A tryptophan sits in a loop of our target, a bacterial glyoxalase, with a proline on one side and an arginine on the other. That loop and the strands beside it form the site for an antibody Fv, which we follow through a series of edits. Every structure and outcome here comes from prediction, and no affinity has been measured.

Here is the target: MNQTSLKVVEIKTFLPAKNFEISKQFYEEIGFTKRSDSDGVAYFCVDNSSFLLQDFYNQELAENLMMHLLVEDVRAWYKNLKSKNIEEKFQVKLTEPEERPWRMIDFVLIDPSGVLWRIGQNI

And here is the starting antibody: VH: QVQLVQSGAEVKKPGASVKVSCKASGYTFTDDVMHWVRQAPGQGLEWMGYILPEDGKAKYNEKFKGKATMTSDTSASTAYMELSSLRSDDTAVYYCARILNGGYFQVYWGQGTTVTVSS VL: DIVMTQSPSTLSASVGDRVTITCKASQSVYRDLAWYQQKPGKAPKLLISDANFLQSGVPSRFSGSGSGTEFTLTISSLQPDDFATYFCQQYFKSPLTFGQGTKLEIK

Structure prediction before any mutation:
Amino acid sequence: MNQTSLKVVEIKTFLPAKNFEISKQFYEEIGFTKRSDSDGVAYFCVDNSSFLLQDFYNQELAENLMMHLLVEDVRAWYKNLKSKNIEEKFQVKLTEPEERPWRMIDFVLIDPSGVLWRIGQNI
Amino acid sequence: QVQLVQSGAEVKKPGASVKVSCKASGYTFTDDVMHWVRQAPGQGLEWMGYILPEDGKAKYNEKFKGKATMTSDTSASTAYMELSSLRSDDTAVYYCARILNGGYFQVYWGQGTTVTVSS
Amino acid sequence: DIVMTQSPSTLSASVGDRVTITCKASQSVYRDLAWYQQKPGKAPKLLISDANFLQSGVPSRFSGSGSGTEFTLTISSLQPDDFATYFCQQYFKSPLTFGQGTKLEIK
């Protein structure tokens, strides 16, 4: 069945920011490109993935939100983030890649607002 | 409906071996991970390891290396766990557990197989 | 190995009570924490994954909270069907480990 009338262009998540300026710097440093920044909303992209950073903070939202970024090489991503000294620069947490009980290797990255990113690779 | 049907109860003497089977249905056997968990009488749960049916690779909890051997038969959609050199403290219920390959935690349990080791 | 410690070991309560079971991890497991219910002679039943994600078909009186090293399972209004043993389990790091269990008994 042809579904061209229902074609999707993009899906984007709104992410909170405890400190909007620090979070913008963080996402640029880890490899996202900021494509727009107006009215308290910054649009971030990498390859075919994107999200909207919002100058809005709610602790319960931030600490319960999880983002899953599936990449081709999880260890290369880990090494790149470690080489940028992300943990010390932004006071964030970054774990080592670990095999999960499901078919994935991933690591956890907590952003400056407490948002959990699971960055993983299928195995 | 996903089903994991395990082989029946076994009574063995010390020094023997036992092979527990776990037949899967309702999903593509090679898509997911098959874990094994044991529960000794009146005790909690212990993770033994897993097998990836797609390529037959297994990962073991260090505690069970040399005791347990996990294999699978993809043509029969069946996972196996063999325990060697049985001792009385190997008496337990042994569960297979399918963990979904989806980037998140989801599990489906077999009904359990009671293995009793007594002289 | 990450040690999971539950409290209390046994809990006596009446139908309608609010009960809370605590699980403590020896190191951070972030949100990689599951809660199970197990009745005698049965396999464990997954209630909650990711610390607070209620599984399909589980009554809404069950809830989970916590992250890092401390987690709670709460039953807001205890029902007769809820008398069972409850286990937490971390899946952040191999080997996967379970709490020792909390037996919930009718008063």
């Amino acid at each position: 069945m042809n579904q061209t009338s229902l074609k999707v262009v993009e899906i984007k998540t709104f992410l909170p920011a405890k400190n909007f300026e620090i979070s913008k710097q963080f996402y640029e440093e880890i490899g996202f490109t900021k494509r727009s920044d107006s009215d308290g909303v910054a649009y971030f992209c990498v390859d075919n993935s994107s999200f909207l950073l919002q100058d809005f903070y709610n602790q319960e939202l931030a600490e319960n939100l999880m983002m899953h970024l599936l990449v081709e090489d999880v260890r290369a991503w880990y090494k790149n983030l470690k080489s940028k000294n992300i943990e010390e620069k932004f006071q964030v947490k970054l774990t080592e890649p670990e095999e999960r009980p499901w078919r994935m290797i991933d690591f956890v990255l907590i952003d400056p607002s407490g948002v959990l990113w699971r960055i993983g690779q299928n195995i | 409906q996903v089903q994991l049907v395990q082989s029946g109860a076994e009574v063995k003497k010390p020094g023997a071996s036992v092979k527990v089977s776990c037949k899967a249905s309702g999903y593509t056997f090679t898509d997911d991970v098959m874990h094994w968990v044991r529960q000794a009488p009146g005790q909690g749960l212990e993770w033994m390891g897993y097998i990836l049916p797609e390529d037959g690779k297994a990962k073991y909890n260090e505690k069970f290396k040399g005791k347990a051997t996990m294999t699978s038969d993809t043509s029969a959609s069946t996972a196996y766990m063999e325990l060697s050199s049985l001792r009385s403290d190997d008496t337990a219920v042994y569960y297979c557990a399918r963990i979904l390959n989806g980037g998140y935690f989801q599990v489906y349990w077999g009904q359990g197989t009671t293995v009793t080791v007594s002289s | 190995d990450i040690v999971m410690t539950q409290s209390p070991s046994t809990l006596s309560a009446s139908v309608g009570d609010r009960v809370t079971i605590t699980c403590k991890a020896s190191q951070s497991v972030y949100r990689d924490l599951a809660w199970y219910q197990q009745k005698p002679g049965k396999a464990p039943k997954l209630l909650i994954s990711d610390a607070n994600f209620l599984q399909s078909g589980v009554p809404s009186r069950f809830s989970g909270s916590g992250s890092g090293t401390e987690f709670t399972l709460t039953i807001s209004s205890l029902q007769p069907d809820d008398f069972a043993t409850y286990f937490c389990q971390q899946y952040f790091k191999s080997p996967l480990t379970f709490g020792q269990g909390t037996k919930l008994e009718i008063k």

Numbering runs sequentially along each chain. Antibody residues are always called heavy or light, and the rest belong to the target. Each trial edits the best design so far, the incumbent, and is compared with it.

Trial 1 combines heavy H35S, heavy N101Y and light Y30D. Heavy H35 rests against P101 and hydrogen-bonds to its backbone, heavy N101 touches R103, and light Y30 lies across the strand residues T95, V108 and I110. The variant ranks far lower and has no reliable pose. Putting a charge on a largely nonpolar patch may be costly, but we cannot separate the three edits.

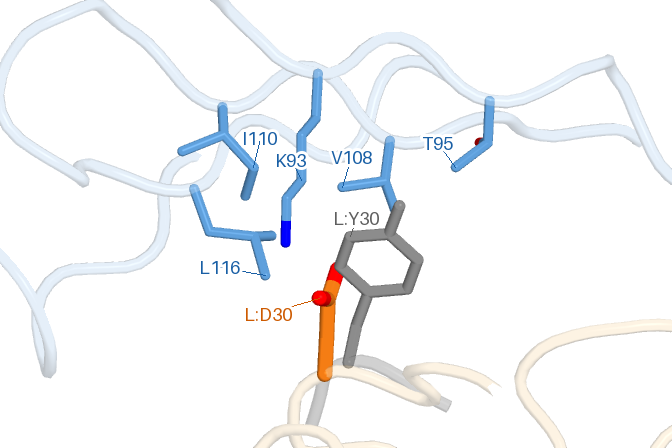
Light Y30D beside T95, V108 and I110, with the old side chain gray, the new one orange and target residues blue. Throughout, dashed lines are the polar contacts of just the one model drawn; the description keeps to bonds found in a majority of the models.

Trial 2 is heavy Y50D, in CDR-H2, where the tyrosine hydrogen-bonds to E99. The edit is predicted to impair binding. The new geometry is uncertain, but aspartate is probably too short to keep that bond, and it brings a negative charge toward a glutamate.

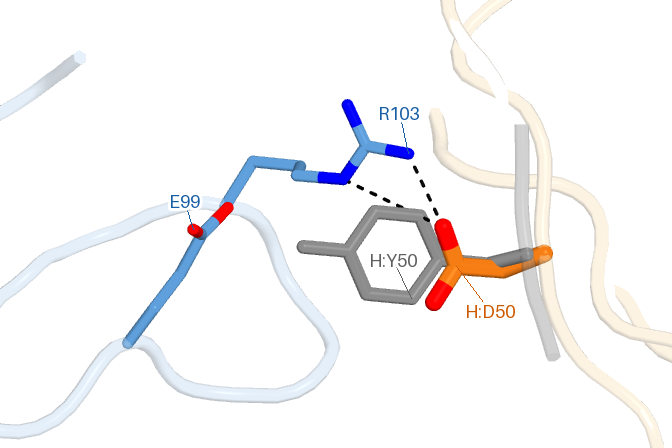
Heavy Y50D with target residues E99 and R103.

In trial 3, light Y91R replaces a CDR-L3 ring that leans on P101 and W102. It ranks worse. With no dependable pose, we can only infer that a flexible cation suits those rings less well than tyrosine does, particularly in a loop already carrying arginines.

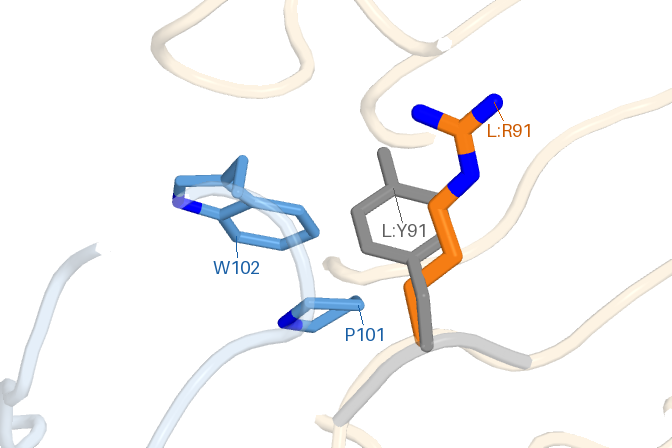
Light Y91R beside the target's P101 and W102.

Trial 4, light Y30L, changes only the tyrosine over T95, V108 and I110. Predicted binding is reduced, so the starting design remains the incumbent. The leucine cannot be placed with confidence, but the result suggests that being nonpolar is not enough here: the patch may need the reach and flat face of a ring.

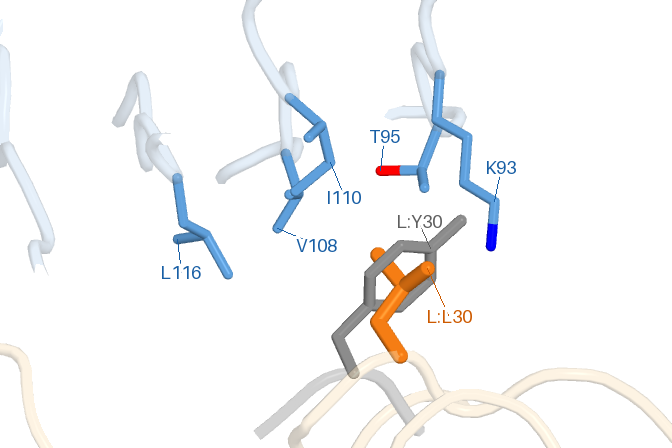
Light Y30L at the strand residues T95, V108 and I110.

Trial 5 is light D32W, at a CDR-L1 aspartate that forms a salt bridge with R118. This variant ranks higher and becomes the incumbent. The tryptophan spreads over M66, V108, L116 and R118, and burying that surface plausibly outweighs the lost charge pair in this setting. Other contacts shift too. The heavy D31 backbone bonds to R103, heavy N101 meets W102, heavy Y50 trades its E99 bond for contact with P101, and heavy V33 loosens from W102 and R103.

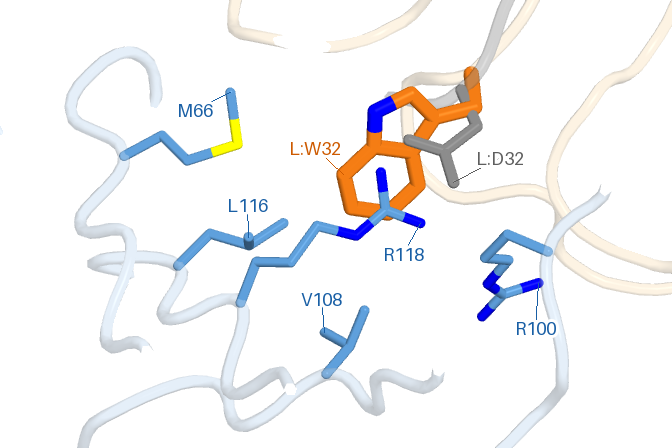
Light D32W among the target's M66, V108, L116 and R118.

Next door, trial 6 makes light R31M, where the arginine donates a hydrogen bond to the backbone of N64. Predicted binding is essentially unchanged, and the incumbent stays. Methionine settles against M66, heavy V33 and heavy Y50 recover their earlier contacts, and light W32 loses L116 while heavy N101 loses W102. The gains and losses may simply cancel.

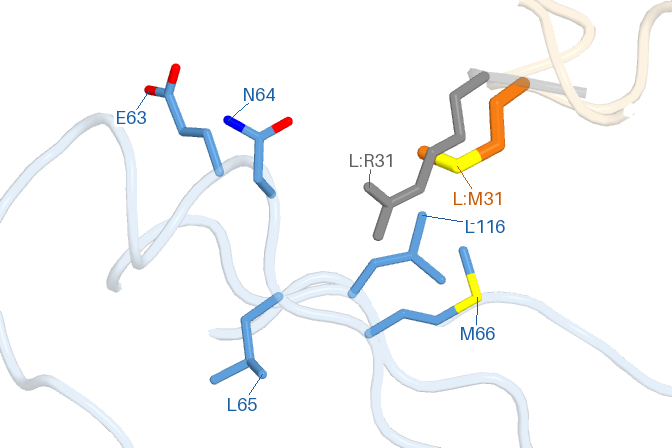
Light R31M near the target's E63, N64 and M66.

Trial 7 brings together heavy V33Y, heavy L52D and light Y30F. In the incumbent, heavy V33 only grazes P101 and R103, heavy L52 lies against R103, and light Y30 covers V108 and I110. The combination is computed to be favorable, and all three edits are carried forward.

Heavy Y33 now fits against P101, W102 and R103, heavy D52 makes a salt bridge with R103, and light F30 extends its contact to T95 and L116. The heavy T30 backbone also regains a bond to R103. A better-filled space, a complementary charge and a less polar ring are each plausible contributors, though this trial cannot divide the credit.

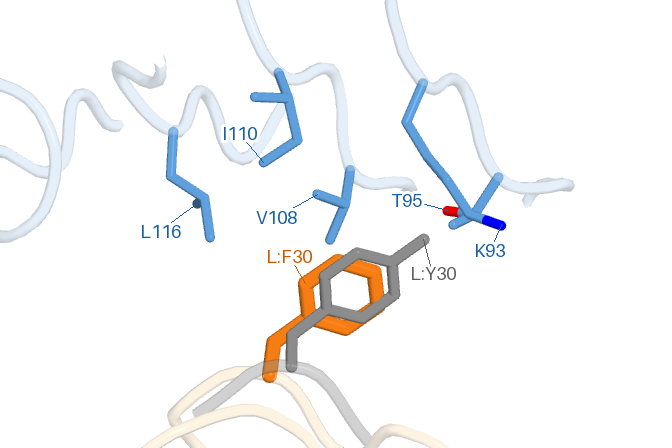
Light Y30F over the target's T95, V108, I110 and L116.

Trial 8, heavy L100I, concerns a CDR-H3 leucine that just brushes W102. It ranks level with the incumbent and is not kept. Isoleucine makes no lasting contact with the target, and light W32 slips off L116. So marginal a side chain presumably has little to gain or lose from moving its branch.

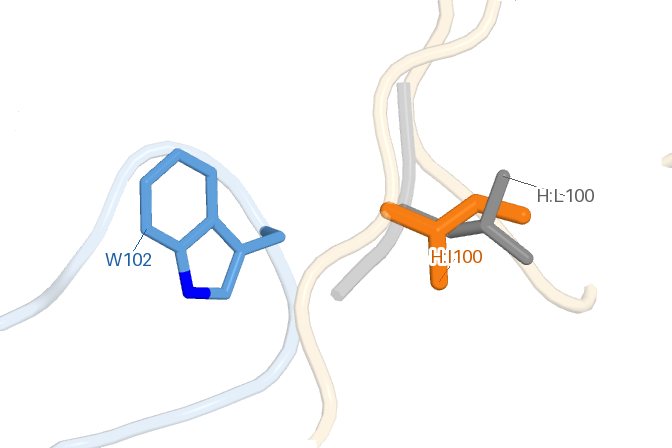
Heavy L100I with the target's W102.

Trial 9 is heavy Y33A, at the ring that meets P101, W102 and R103. The variant ranks lower. Alanine scarcely reaches P101, and although heavy E54 gains contact with R103, heavy H35 loses its bond to the P101 backbone and light L96 loses touch with that proline. The ring seems both to cover the loop and to help seat it against other antibody residues.

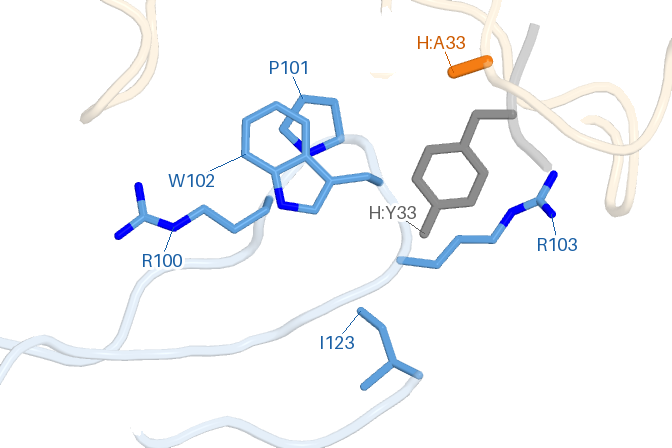
Heavy Y33A facing the target's P101, W102 and R103.

Trial 10 joins heavy Y33A to light W32S and light F92L. Heavy Y33 holds the loop contacts we just saw, light W32 touches V108, L116 and R118, and light F92 lies against R100 and bonds to it through its own backbone. Predicted binding is greatly reduced, and no trustworthy pose emerges. Removing three aromatic side chains probably strips away much of the matching surface, though their shares are unknown.

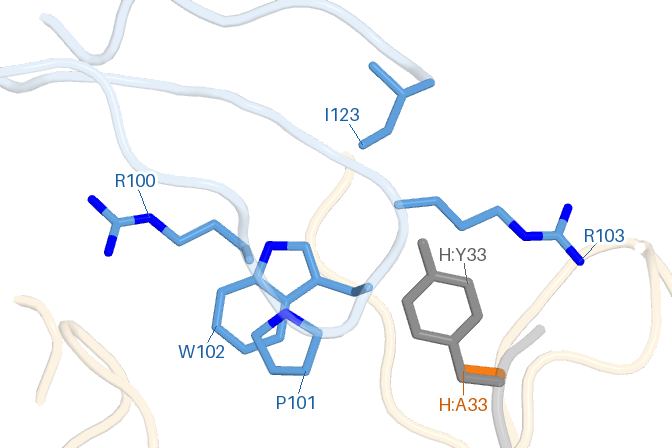
Heavy Y33A, one of this trial's edits, with the target loop from R100 to R103.

Trial 11 makes light F30D, light R31K and light L96G. The phenylalanine covers T95, V108, I110 and L116, the arginine skims E63, N64 and M66, and the leucine touches P101. This set ranks far worse, leaving the complex poorly defined. As in trial 1, an aspartate at light position 30 accompanies a large drop. That fits a nonpolar patch rejecting charge, but both trials include other edits.

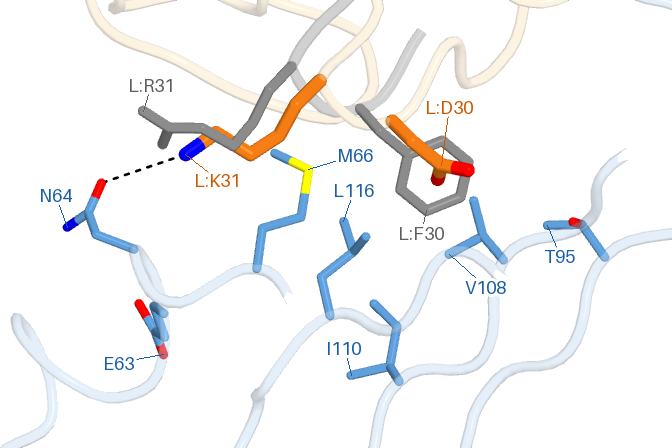
Light F30D and light R31K with the target's N64, M66, V108 and I110.

In trial 12, light W32D returns the starting aspartate to the place where tryptophan contacts V108, L116 and R118. The edit is predicted to improve binding, and we have a new incumbent. The aspartate now forms salt bridges with both R100 and R118, while the light Y91 backbone bonds to R100, light R31 meets M66 and heavy E54 lies against R103.

How can an edit and its reversal both rank higher? The background has changed by the three edits of trial 7. At the start, this aspartate paired only with R118. Perhaps those edits seat the loop so that R100 is within reach too, making charge worth more than bulk.

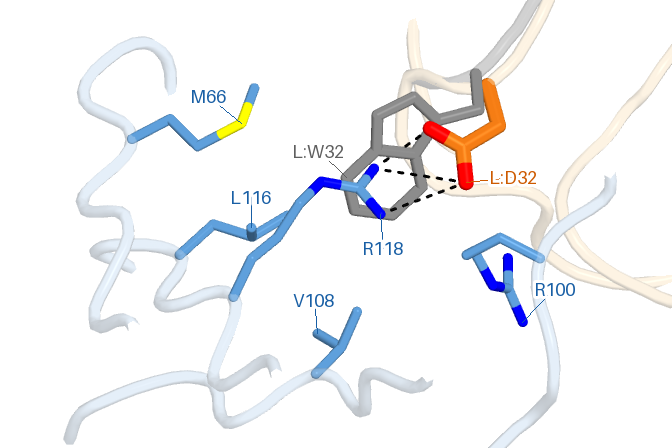
Light W32D with the target's R100, V108, L116 and R118.

Trial 13 is heavy Y33E, exchanging the tyrosine against P101, W102 and R103 for glutamate. It is computed to be strongly unfavorable. You might expect a salt bridge with R103, but there is no credible pose to show one. Heavy D52 and heavy E54 already pair with that arginine, so another acid may crowd like charges while leaving the proline and tryptophan uncovered.

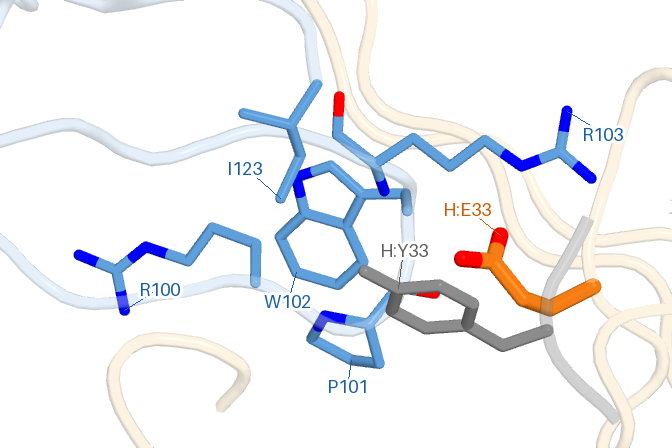
Heavy Y33E beside the target's P101, W102 and R103.

Trial 14 takes us to CDR-H3 with heavy F105S, where phenylalanine rests on W102. The design ranks worse. Serine keeps no consistent contact with the target, so the likely cost is lost nonpolar cover for the tryptophan.

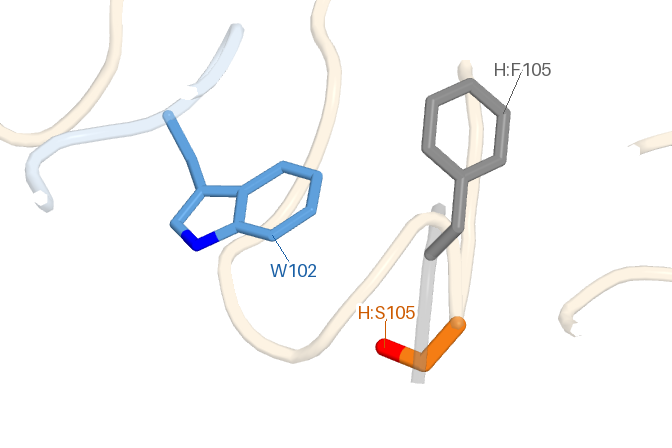
Heavy F105S next to the target's W102.

Trial 15 combines heavy T30V, heavy Y33F and light K93R. Heavy T30 bonds to R103 through its backbone, heavy Y33 lies along P101, W102 and R103, and light K93 touches E98. The ranking is about the same, so the incumbent stands. Each replacement preserves those contacts. A backbone bond can survive a change of side chain, and heavy position 33 appears to depend on its ring more than its hydroxyl, although offsetting effects remain possible.

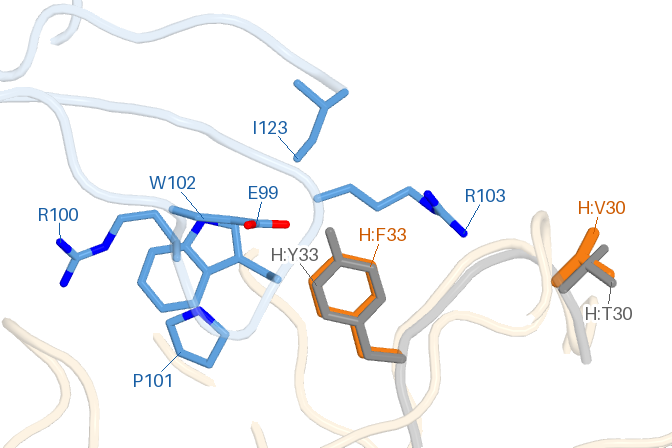
Heavy Y33F and heavy T30V around the target's P101, W102 and R103.

Trial 16 is heavy I99P, at a CDR-H3 isoleucine in contact with P101. It is predicted to impair binding severely. No reliable structure shows why, but proline restricts the backbone and removes its amide hydrogen, so it may distort CDR-H3 as well as sacrifice the contact.

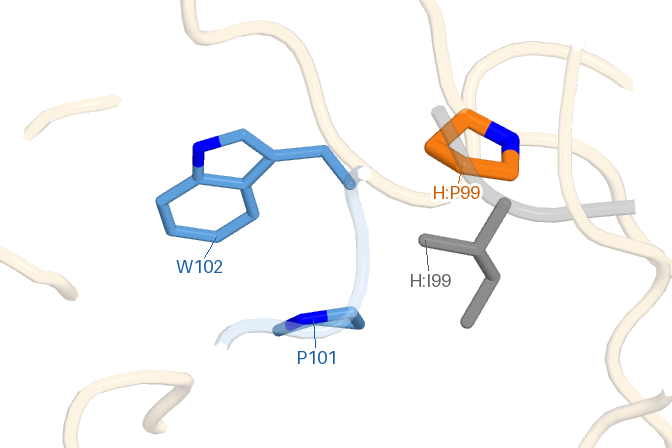
Heavy I99P near the target's P101 and W102.

Trial 17, heavy F105I, revisits the phenylalanine on W102. Predicted binding is about unchanged, and the edit is not adopted. Isoleucine maintains contact with the tryptophan. Set beside the serine result, this suggests that the position needs nonpolar bulk, which need not be aromatic.

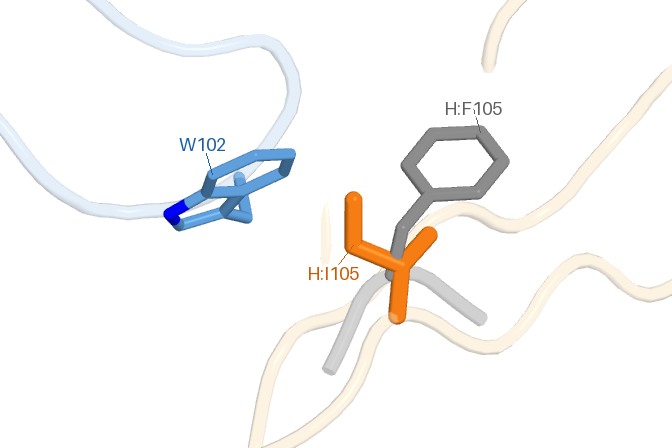
Heavy F105I next to the target's W102.

The best design overall is therefore the incumbent from trial 12: VH: QVQLVQSGAEVKKPGASVKVSCKASGYTFTDDYMHWVRQAPGQGLEWMGYIDPEDGKAKYNEKFKGKATMTSDTSASTAYMELSSLRSDDTAVYYCARILNGGYFQVYWGQGTTVTVSS VL: DIVMTQSPSTLSASVGDRVTITCKASQSVFRDLAWYQQKPGKAPKLLISDANFLQSGVPSRFSGSGSGTEFTLTISSLQPDDFATYFCQQYFKSPLTFGQGTKLEIK

It differs from the start by heavy V33Y, heavy L52D and light Y30F. It ranks far higher than the start, and its predicted interface carries moderate confidence.

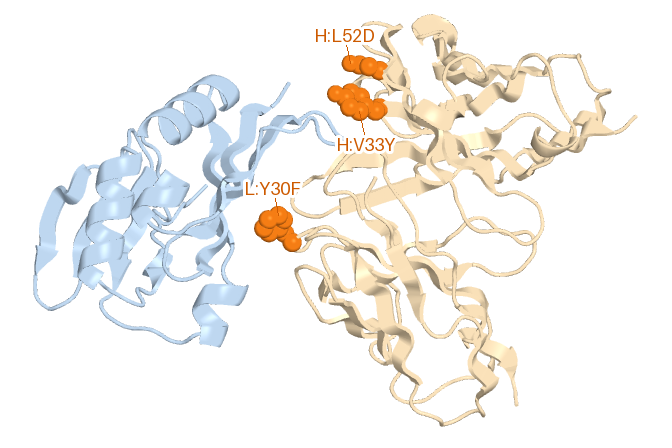
The final complex, with the target pale blue, the antibody pale orange and side chains that differ from the start as orange spheres.

So what does this target want? The predictions favor a snug, largely nonpolar enclosure for P101 and W102: an aromatic ring at heavy 33, tyrosine at light 91, a substantial hydrophobic side chain at heavy 105 and isoleucine at heavy 99. Heavy H35 and light L96 complete that enclosure, though neither is tested alone. On the strands, they favor a ring at light 30, across T95, V108, I110 and L116.

Around that core, the favored design answers arginines with acids: heavy D52 and heavy E54 for R103, and light D32 for R100 and R118. The preference at light 32 depends on its surroundings, since tryptophan ranks higher in the starting background.

The predictions argue against swapping the rings at heavy 33, heavy 50 or light 91 for the charged residues tried, and probably against an acid at light 30. They also disfavor very small side chains at heavy 33 and heavy 105, leucine at light 30 and proline at heavy 99. Charge is favored where it finds an opposite partner while the nonpolar core stays covered.